# Reshaping an antibody against an E2F/DP winged-helix domain

A tryptophan sits on a strand of this target's binding site, in the company of hydrophobic helix residues and acidic loops. The target is an E2F/DP family winged-helix DNA-binding domain-containing protein from Otomorpha, and the binder is an antibody Fv.

Target sequence: THTHTTEPHFAWHYRCDVSLWKLTKRFMELFCMAPDGILDLKEATQKLGTHKRRVYDITNVLFGIDVIQKESANKIKWS

Starting design: VH: QVQLQQSGPGLVKPSQTLSLTCTVAGGSISNRNYHWSWIRQPAGKGLEWIGRILILGFAAYNPSLKSRVTISVDTSKNQFSLRLSSVTAEDTAVYYCARDLHVRGSSRDAIDVWGKGTTVTVSS VL: AIRMTQSPSSLSASVGDRVTITCQASQDIKKHVNWYQQKPGKAPKLLIYVASNLHTGVPSRFSGSGFGTDFTFTISSLQPEDIATYYCQQSFIMLFTFGQGTKLEIK

Computed backbone of the complex, before any changes:
């Protein structure tokens, strides 16, 4: 049975380090405030204080499991 | 015809953790067209959205409650749960679990199925 | 957070009257507002979604309109079973917010 904690079991592949997981959590919090469900990736990179490659690592996983879609250049939308 | 079946204690002592569970009957909690919310309502007062499960265990929470609330899902039991820590008399309310209709590729979200509610009293 | 302010907080009307309730958002939310009905002692139920769309099974006397910050909910001819509290709710961001409610009574 699944635990009652919110930790994903297999959604992020076991290879993700703890730092990327923490960054992903903060990324999702930005999505919660995103107008019309649309997040600007340049703005997200700035707010997270991280390199844009780290943000691409996050969005590649989210694209791969079909929970976000491209809205326009540098903007993604919650599917 | 999905039904939401709520369970959990109706009486909780101050400083303890309120814990409620909602079982989805007649549908799958894993259906991506839906998200799953908790809402509360103190007697004689308005509705207050608590939070909702999105996907992969990520949740969105009401900022005023975020430090004390956890919403989780157990897909094997087709259930989602609410934990609210450090309760006070101000947390006395009817608690509803609910289904949010989310059309994939659309920004349309609406709460289309509600549980019957659980009255929770926080009393010393 | 996006605040939703309803007006009036309560009203009384006669059967057959046209009833109007308004909801104002603290920022532009386009058409992302829903309306709910809650009868005494019952859970709320969805009436209108995305400002103007009637939910399945909802009588045609109920309607909604608006865009931006100002939204209107209307009952074209009030019926005795419409005694309830009505709530608006924004879904423009993932952090939902309800209005404070409008209590409707029959004279």
């Amino acid at each position: 049975t699944h635990t009652h904690t919110t930790e994903p079991h297999f959604a992020w592949h076991y290879r993700c380090d703890v730092s990327l997981w923490k960054l992903t959590k903060r990324f999702m919090e930005l999505f919660c405030m995103a107008p019309d469900g649309i997040l600007d990736l340049k703005e997200a990179t700035q707010k997270l204080g991280t390199h844009k490659r780290r943000v691409y690592d996050i969005t590649n996983v989210l694209f791969g499991i079909d929970v976000i879609q491209k809205e326009s250049a540098n903007k993604i939308k919650w599917s | 015809q999905v039904q939401l079946q709520q369970s959990g204690p109706g009486l909780v002592k101050p400083s303890q953790t309120l814990s409620l569970t909602c079982t989805v009957a007649g549908g799958s909690i894993s259906n991506r067209n839906y998200h799953w919310s908790w809402i509360r309502q103190p007697a004689g007062k308005g509705l207050e959205w608590i939070g909702r499960i999105l996907i992969l265990g990520f949740a969105a929470y009401n900022p005023s409650l975020k430090s004390r609330v956890t919403i989780s899902v157990d897909t094997s039991k087709n259930q989602f749960s609410l934990r609210l820590s450090s309760v006070t008399a101000e947390d006395t309310a009817v608690y509803y679990c609910a289904r949010d209709l989310h059309v994939r590729g659309s920004s349309r979200d609406a709460i289309d199925v509600w549980g019957k509610g659980t009255t929770v009293t926080v009393s010393s | 957070a996006i605040r939703m302010t309803q007006s009036p907080s309560s009203l009384s009307a006669s059967v057959g009257d046209r009833v109007t309730i308004t909801c104002q958002a603290s920022q532009d939310i386009k058409k992302h507002v829903n309306w709910y009905q809650q009868k005494p002692g019952k859970a709320p139920k969805l009436l209108i979604y995305v400002a103007s769309n009637l939910h399945t099974g909802v009588p045609s006397r109920f309607s909604g309109s608006g865009f931006g910050t100002d939204f209107t909910f209307t009952i074209s001819s009030l019926q005795p079973e419409d005694i309830a509290t009505y709530y608006c709710q924004q879904s423009f961001i993932m952090l939902f917010t309800f209005g404070q409610g409008t209590k409707l009574e029959i004279k």

All structures and outcomes here are model predictions, not experimental measurements. Binder residues carry a VH or VL label, and unlabelled residues belong to the target. Numbering runs sequentially along each chain.

Initially, CDR-H2 and CDR-L3 share that tryptophan, Trp78, and the helix bearing Cys32. CDR-H1 and CDR-H3 reach Asp66, while both chains meet Asp36.

## VH Tyr61 to Asn

Is weaker binding predicted for this variant?

Result: No, comparable binding is predicted.

Neither side chain at this CDR-H2 position holds onto the target. The framework salt bridge from VH Lys66 to Glu29 disappears at little apparent cost. The starting design remains the running best.

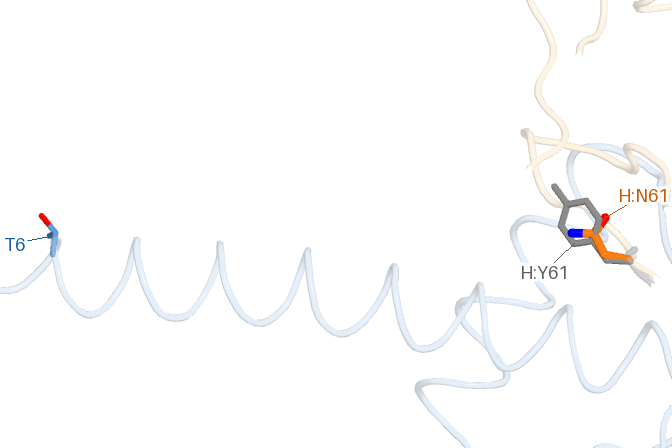
VH Tyr61 to Asn beside Thr6, with the old side chain gray, the new one orange and target residues blue. The close-ups each come from a single predicted structure, whose polar contacts are dashed; the text goes by what most predictions agree on, which may be fewer bonds.

## VH Leu56 to Phe and VL Ile93 to Leu

Is binding preserved in this variant?

Result: No, predicted binding is reduced.

In CDR-H2, VH Phe56 keeps Ile65 and trades Ala11 for Trp21. In CDR-L3, VL Leu93 leaves Met33 and only grazes the following loop. The antibody repositions, losing a hydrogen bond and a salt bridge to Asp36, which may outweigh its new contacts.

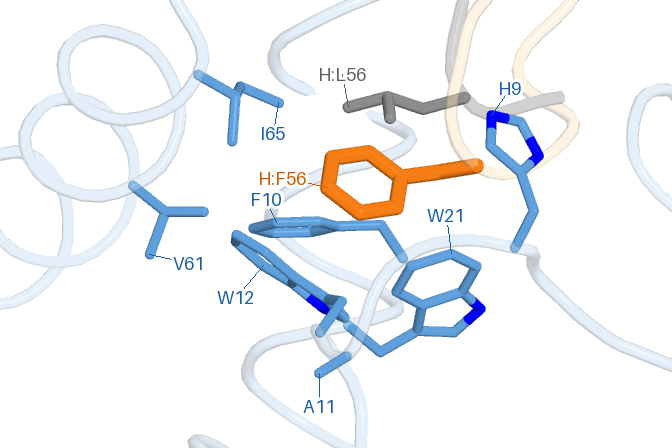
VH Leu56 to Phe among target residues including Ala11, Trp21 and Ile65.

## VH His102 to Val and VH Arg104 to Gly

Imagine the running best with only these replacements. How would its affinity compare?

Result: Lower affinity is predicted.

In CDR-H3, VH His102 hydrogen-bonds to the Ser79 backbone, and VH Arg104 engages both the charge and backbone of Asp66. Valine and glycine lack polar side chains, so these links vanish, plausibly explaining why the antibody settles differently.

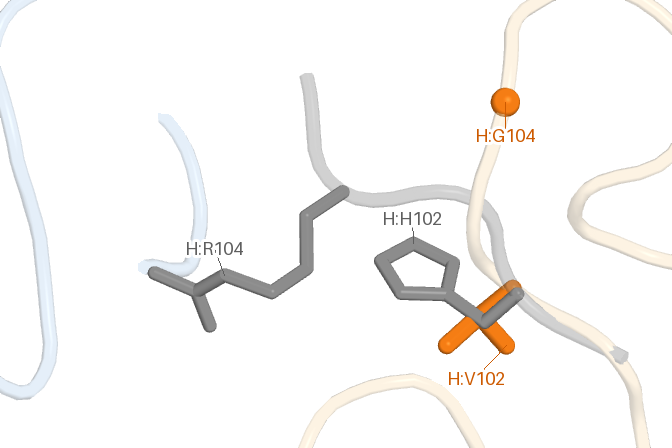
VH His102 to Val and VH Arg104 to Gly, with the old binder overlaid on the new pose.

## VH His35 to Ile and VH Arg104 to Glu

What is the expected effect of this pair?

Result: It is expected to diminish binding.

VH position 35, in CDR-H1, only brushes Trp78 either way. The charge reversal is the likelier cause, since glutamate cannot replace arginine's salt bridge to the acidic Asp66. VH Ser107 also releases Asp36.

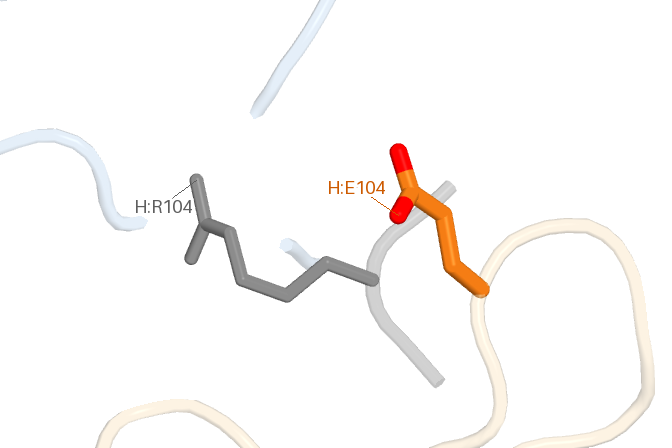
VH Arg104 to Glu, with the old binder overlaid on the new pose.

## VH Gly105 to Ser and VL Ile93 to Phe

Is this variant expected to bind less well?

Result: Yes, weaker binding is expected.

VH Ser105 loses glycine's faint contacts with Gln69 and Ser79. VL Phe93 extends beyond Met33 to Ala34 and Pro35, but its neighbour VL Met94 loses a backbone hydrogen bond to Cys32, and VH Ser107 releases Asp36. Extra hydrophobic coverage apparently fails to compensate.

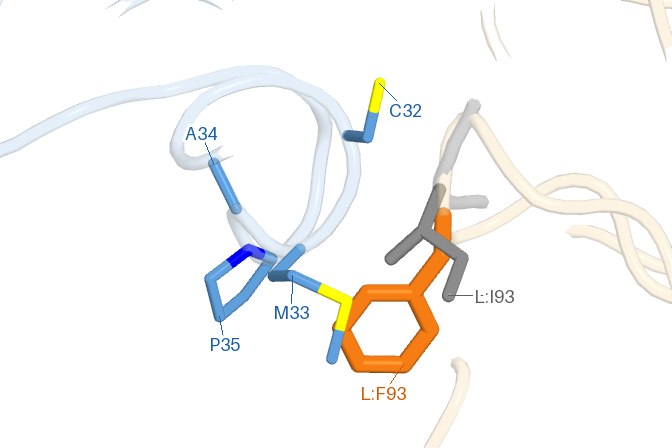
VL Ile93 to Phe beside Cys32, Met33, Ala34 and Pro35.

## VL Ile93 to Trp and VL Met94 to Leu

Does binding hold up with these replacements?

Result: No, modelled binding is reduced.

The original CDR-L3 pair covers Phe31, Cys32, Met33 and Trp78. The variant cannot be placed reliably, so its contacts offer no explanation.

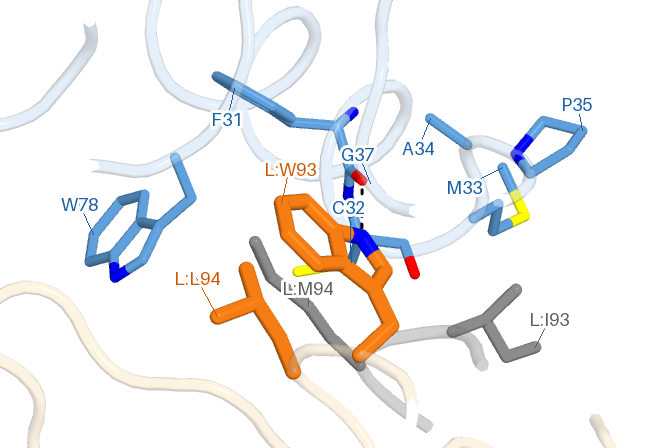
VL Ile93 to Trp and VL Met94 to Leu, with target residues including Cys32, Met33 and Trp78.

## VH Leu54 to Ile and VH Arg104 to Ile

Suppose only these residues change. How would affinity compare?

Result: Predicted affinity is much lower.

VH Leu54 originally rests against Trp78, while VH Arg104 pairs with Asp66. Removing the charge probably hurts, and altered branching beside the tryptophan might too, but the variant's placement is uncertain.

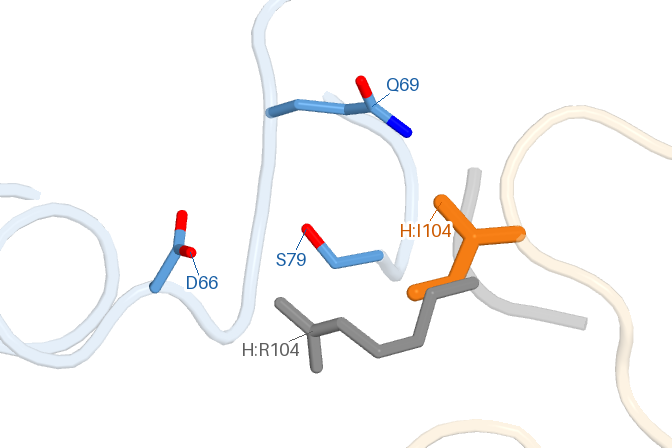
VH Arg104 to Ile with Asp66, Gln69 and Ser79.

## VH Gly57 to Met

What should this replacement do to binding?

Result: It is expected to have essentially no effect.

Neither residue at this CDR-H2 position engages the target consistently. Elsewhere, gains such as a backbone hydrogen bond from VH Gly105 to Lys77 may offset VH Leu56 leaving Ile65. The replacement is not kept.

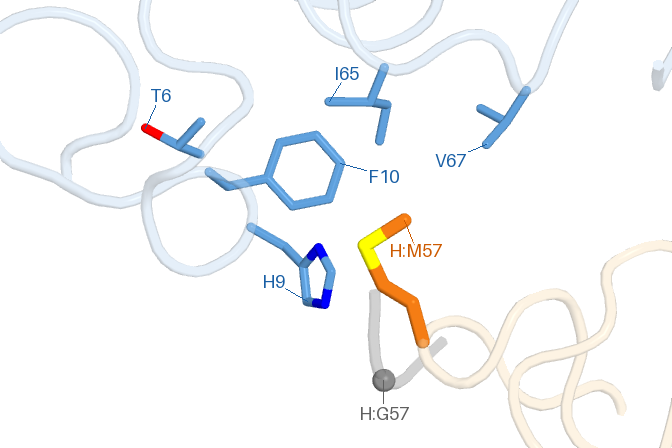
VH Gly57 to Met with Thr6, His9, Phe10, Ile65 and Val67.

## VH Ile55 to Ala and VH Ser107 to Asn

Is weaker binding expected from this pair?

Result: No, better binding is expected.

VH Ala55 gives up isoleucine's contact with Val67 and only skims Trp78. VH Asn107 lies against Asp36 and Gly37, where serine offers a hydrogen bond to Asp36. Nearby, VH Arg104 gains a hydrogen bond to Ser79, and the VH Gly105 backbone gains one to Lys77. A better-seated CDR-H3 may be responsible, though neither replacement can claim the credit alone. This variant becomes the running best.

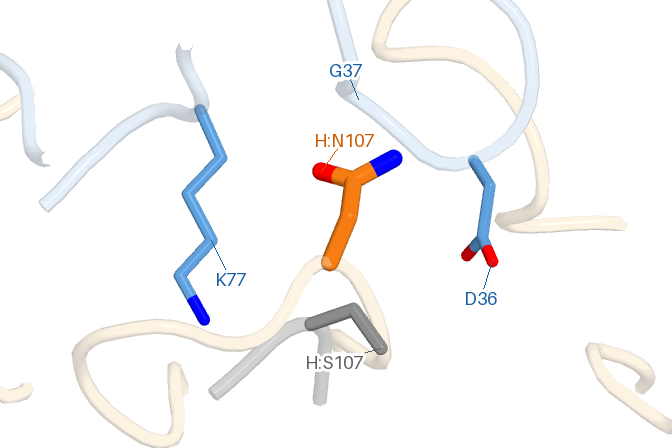
VH Ser107 to Asn beside Asp36, Gly37 and Lys77.

## VH Phe58 to Tyr and VL Phe92 to Glu

Does this variant preserve the binding of the new running best?

Result: No, predicted binding is reduced.

Either ring at VH position 58 touches Met28. VL Glu92 keeps the backbone pairing with Asp36 but brings a negative charge beside it. Repulsion is a plausible cause, especially as VL Lys30 and VL His32, in CDR-L1, lose their bonds to that aspartate.

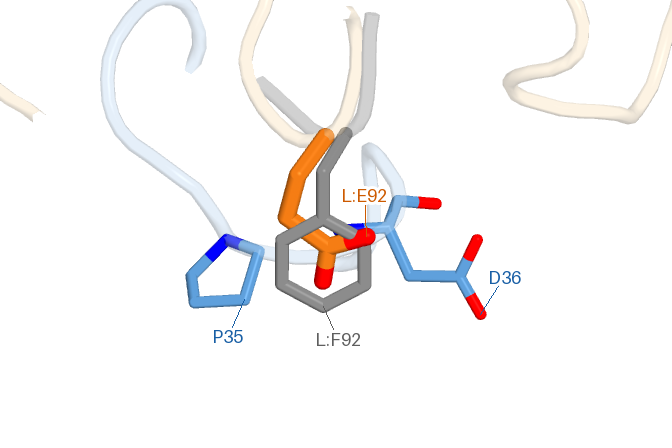
VL Phe92 to Glu beside Pro35 and Asp36.

## VL Phe92 to Glu and VL Ile93 to Tyr

Imagine changing only these neighbours. How would affinity compare?

Result: Much lower affinity is predicted.

Glutamate again sits close to Asp36, and the same CDR-L1 bonds disappear, supporting the repulsion explanation. VL Tyr93 spreads from Met33 onto Ala34 and Pro35 without rescuing the variant.

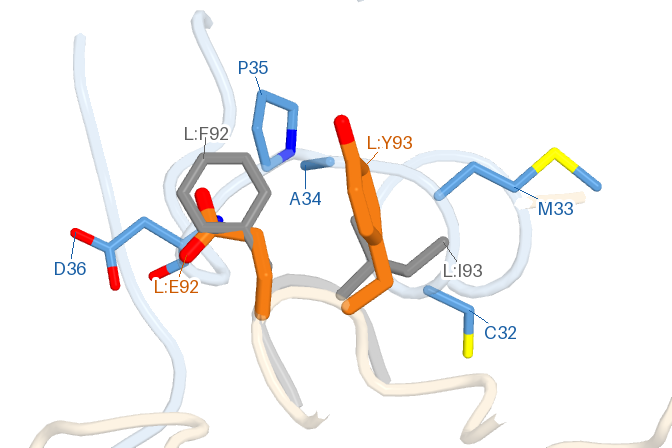
VL Phe92 to Glu and VL Ile93 to Tyr along the stretch from Cys32 to Asp36.

## VH Ala59 to Ile

What is the expected effect of this single replacement?

Result: It is expected to diminish binding greatly.

VH Ala59, in CDR-H2, makes only glancing contact with Cys32. A larger, branched side chain may not fit here, but without a dependable placement of the variant, crowding remains a guess.

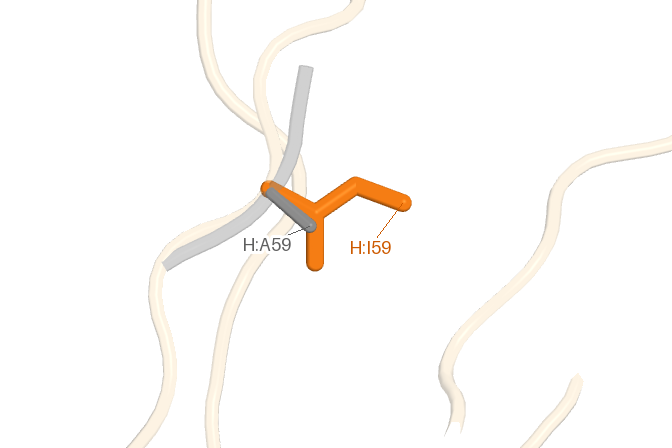
VH Ala59 to Ile, with the variant overlaid on the earlier design's pose.

## VL Met94 to Thr

Is this variant predicted to bind less well?

Result: No, better binding is predicted.

Threonine gives up Phe31 but keeps the contact and backbone hydrogen bond with Cys32. It exchanges methionine's nonpolar contact with Trp78 for a hydrogen bond, while VL Phe92 gains a backbone bond to Gly37. The small polar side chain may help CDR-L3 settle against the target. This variant becomes the running best.

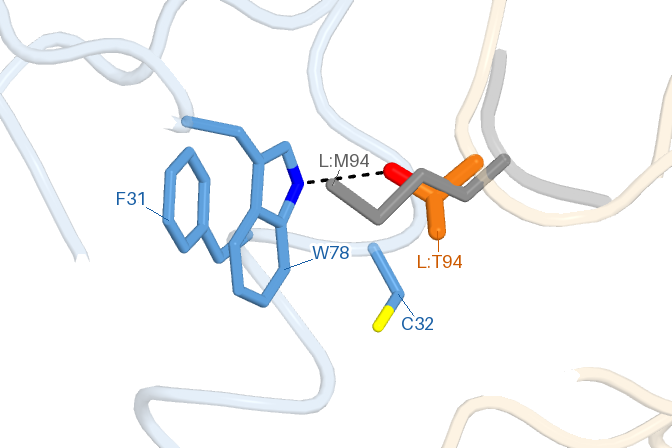
VL Met94 to Thr beside Phe31, Cys32 and Trp78.

## VH Leu56 to Ile and VH Arg104 to Gly

Is binding preserved with this pair?

Result: No, computed binding falls sharply.

In the running best, VH Leu56 touches Ile65 and Val67, and VH Arg104 links Asp66 and Ser79. Glycine has no side chain to span that gap, a likely cost, although the new arrangement is too uncertain to interpret.

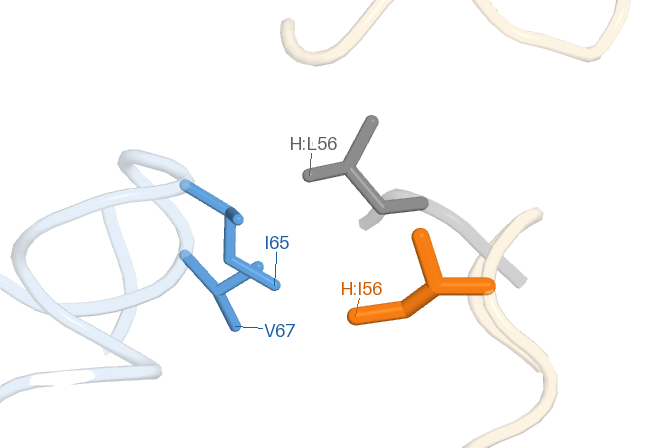
VH Leu56 to Ile with Ile65 and Val67.

## VH Ala60 to Ile and VL Thr94 to Met

Picture the running best with just these changes. How would affinity compare?

Result: Modelled affinity is far lower.

Restoring methionine removes the hydroxyl available to Trp78 and presumably undoes the earlier gain. Enlarging VH Ala60, which lightly touches Cys32, may add crowding. No reliable placement emerges to check either idea.

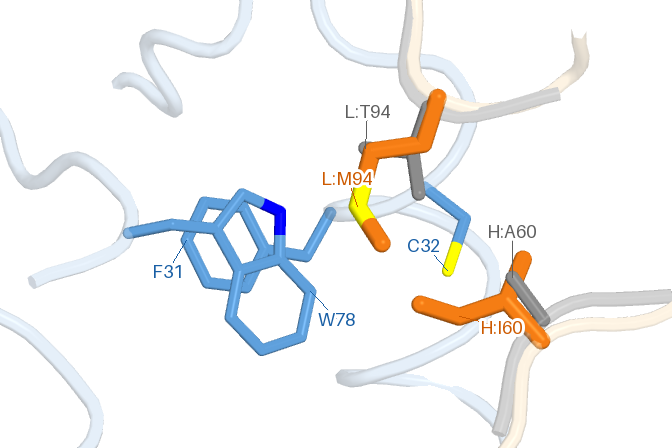
VH Ala60 to Ile and VL Thr94 to Met, overlaid on the earlier design's pose, with Phe31, Cys32 and Trp78.

## VH Leu56 to Glu and VH Gly105 to Ser

What should this pair do to binding?

Result: It is expected to weaken binding greatly.

VH Glu56 retains Val67 but loses Ile65, and VH Ser105 lacks glycine's backbone bond to Lys77. The antibody moves, breaking links to Asp66 and Ser79. A charge on a hydrophobic patch and a less flexible CDR-H3 could both contribute.

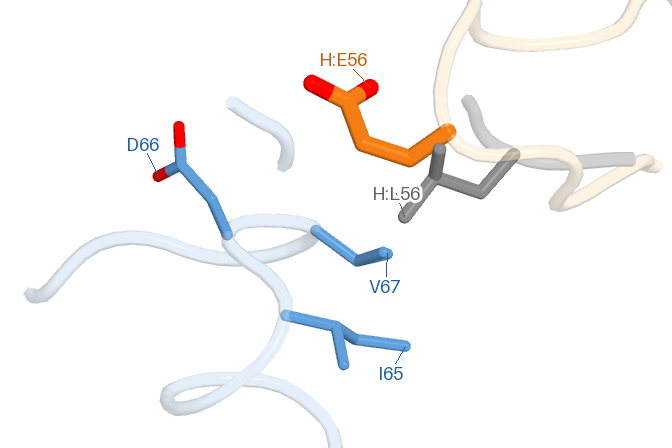
VH Leu56 to Glu beside Ile65, Asp66 and Val67.

## VH Gly57 to Asp and VL Thr94 to Lys

Is weaker binding predicted with these replacements?

Result: No, better binding is predicted.

VH Asp57, like glycine, makes no lasting contact. VL Lys94 keeps its hold on Cys32 and replaces the hydrogen bond to Trp78 with packing, presumably through its long hydrocarbon stem. VH Arg32 regains a hydrogen bond to the Ile65 backbone, while VH Phe58 loses some hydrophobic contacts. These mixed changes do not show which replacement helps. Both are carried forward.

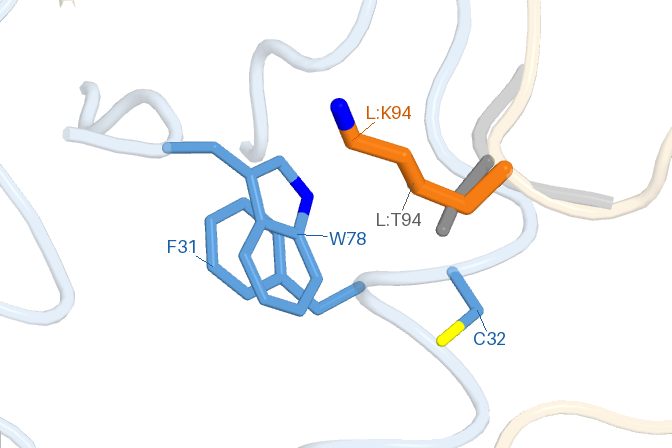
VL Thr94 to Lys beside Phe31, Cys32 and Trp78.

## The overall best design

The best design carries VH Ile55 to Ala, VH Gly57 to Asp, VH Ser107 to Asn and VL Met94 to Lys. It is predicted to bind far better than the start, with a confidently modelled interface.

Final design: VH: QVQLQQSGPGLVKPSQTLSLTCTVAGGSISNRNYHWSWIRQPAGKGLEWIGRILALDFAAYNPSLKSRVTISVDTSKNQFSLRLSSVTAEDTAVYYCARDLHVRGSNRDAIDVWGKGTTVTVSS VL: AIRMTQSPSSLSASVGDRVTITCQASQDIKKHVNWYQQKPGKAPKLLIYVASNLHTGVPSRFSGSGFGTDFTFTISSLQPEDIATYYCQQSFIKLFTFGQGTKLEIK

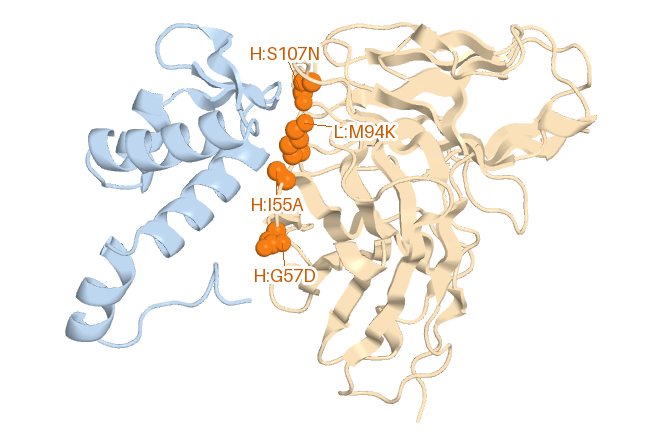
The final complex, with the target pale blue, the binder pale orange and side chains that differ from the start as orange spheres.

## What this target wants

The predictions favor positive and polar partners for the target's aspartates. Asp36 takes VL Lys30, VL His32 and VH Asn107, along with the ring and backbone of VL Phe92. Asp66 takes VH Arg32 and VH Arg104. Every variant replacing the latter fares worse, though each includes a second change. VH His102 and VH Gly105 add hydrogen bonds to Ser79 and Lys77.

Hydrophobic partners cover the rest: VH Leu54 at Trp78, VH Phe58 at Met28 and VL Ile93 at Met33. VL position 94 accommodates threonine or lysine, each preserving the Cys32 backbone bond while reaching Trp78.

The predictions argue against isoleucine in place of the small VH Ala59. Paired replacements also suggest avoiding bulk at VH position 60, aromatic rings at VL position 93, and negative charge at VL position 92 or VH positions 56 and 104.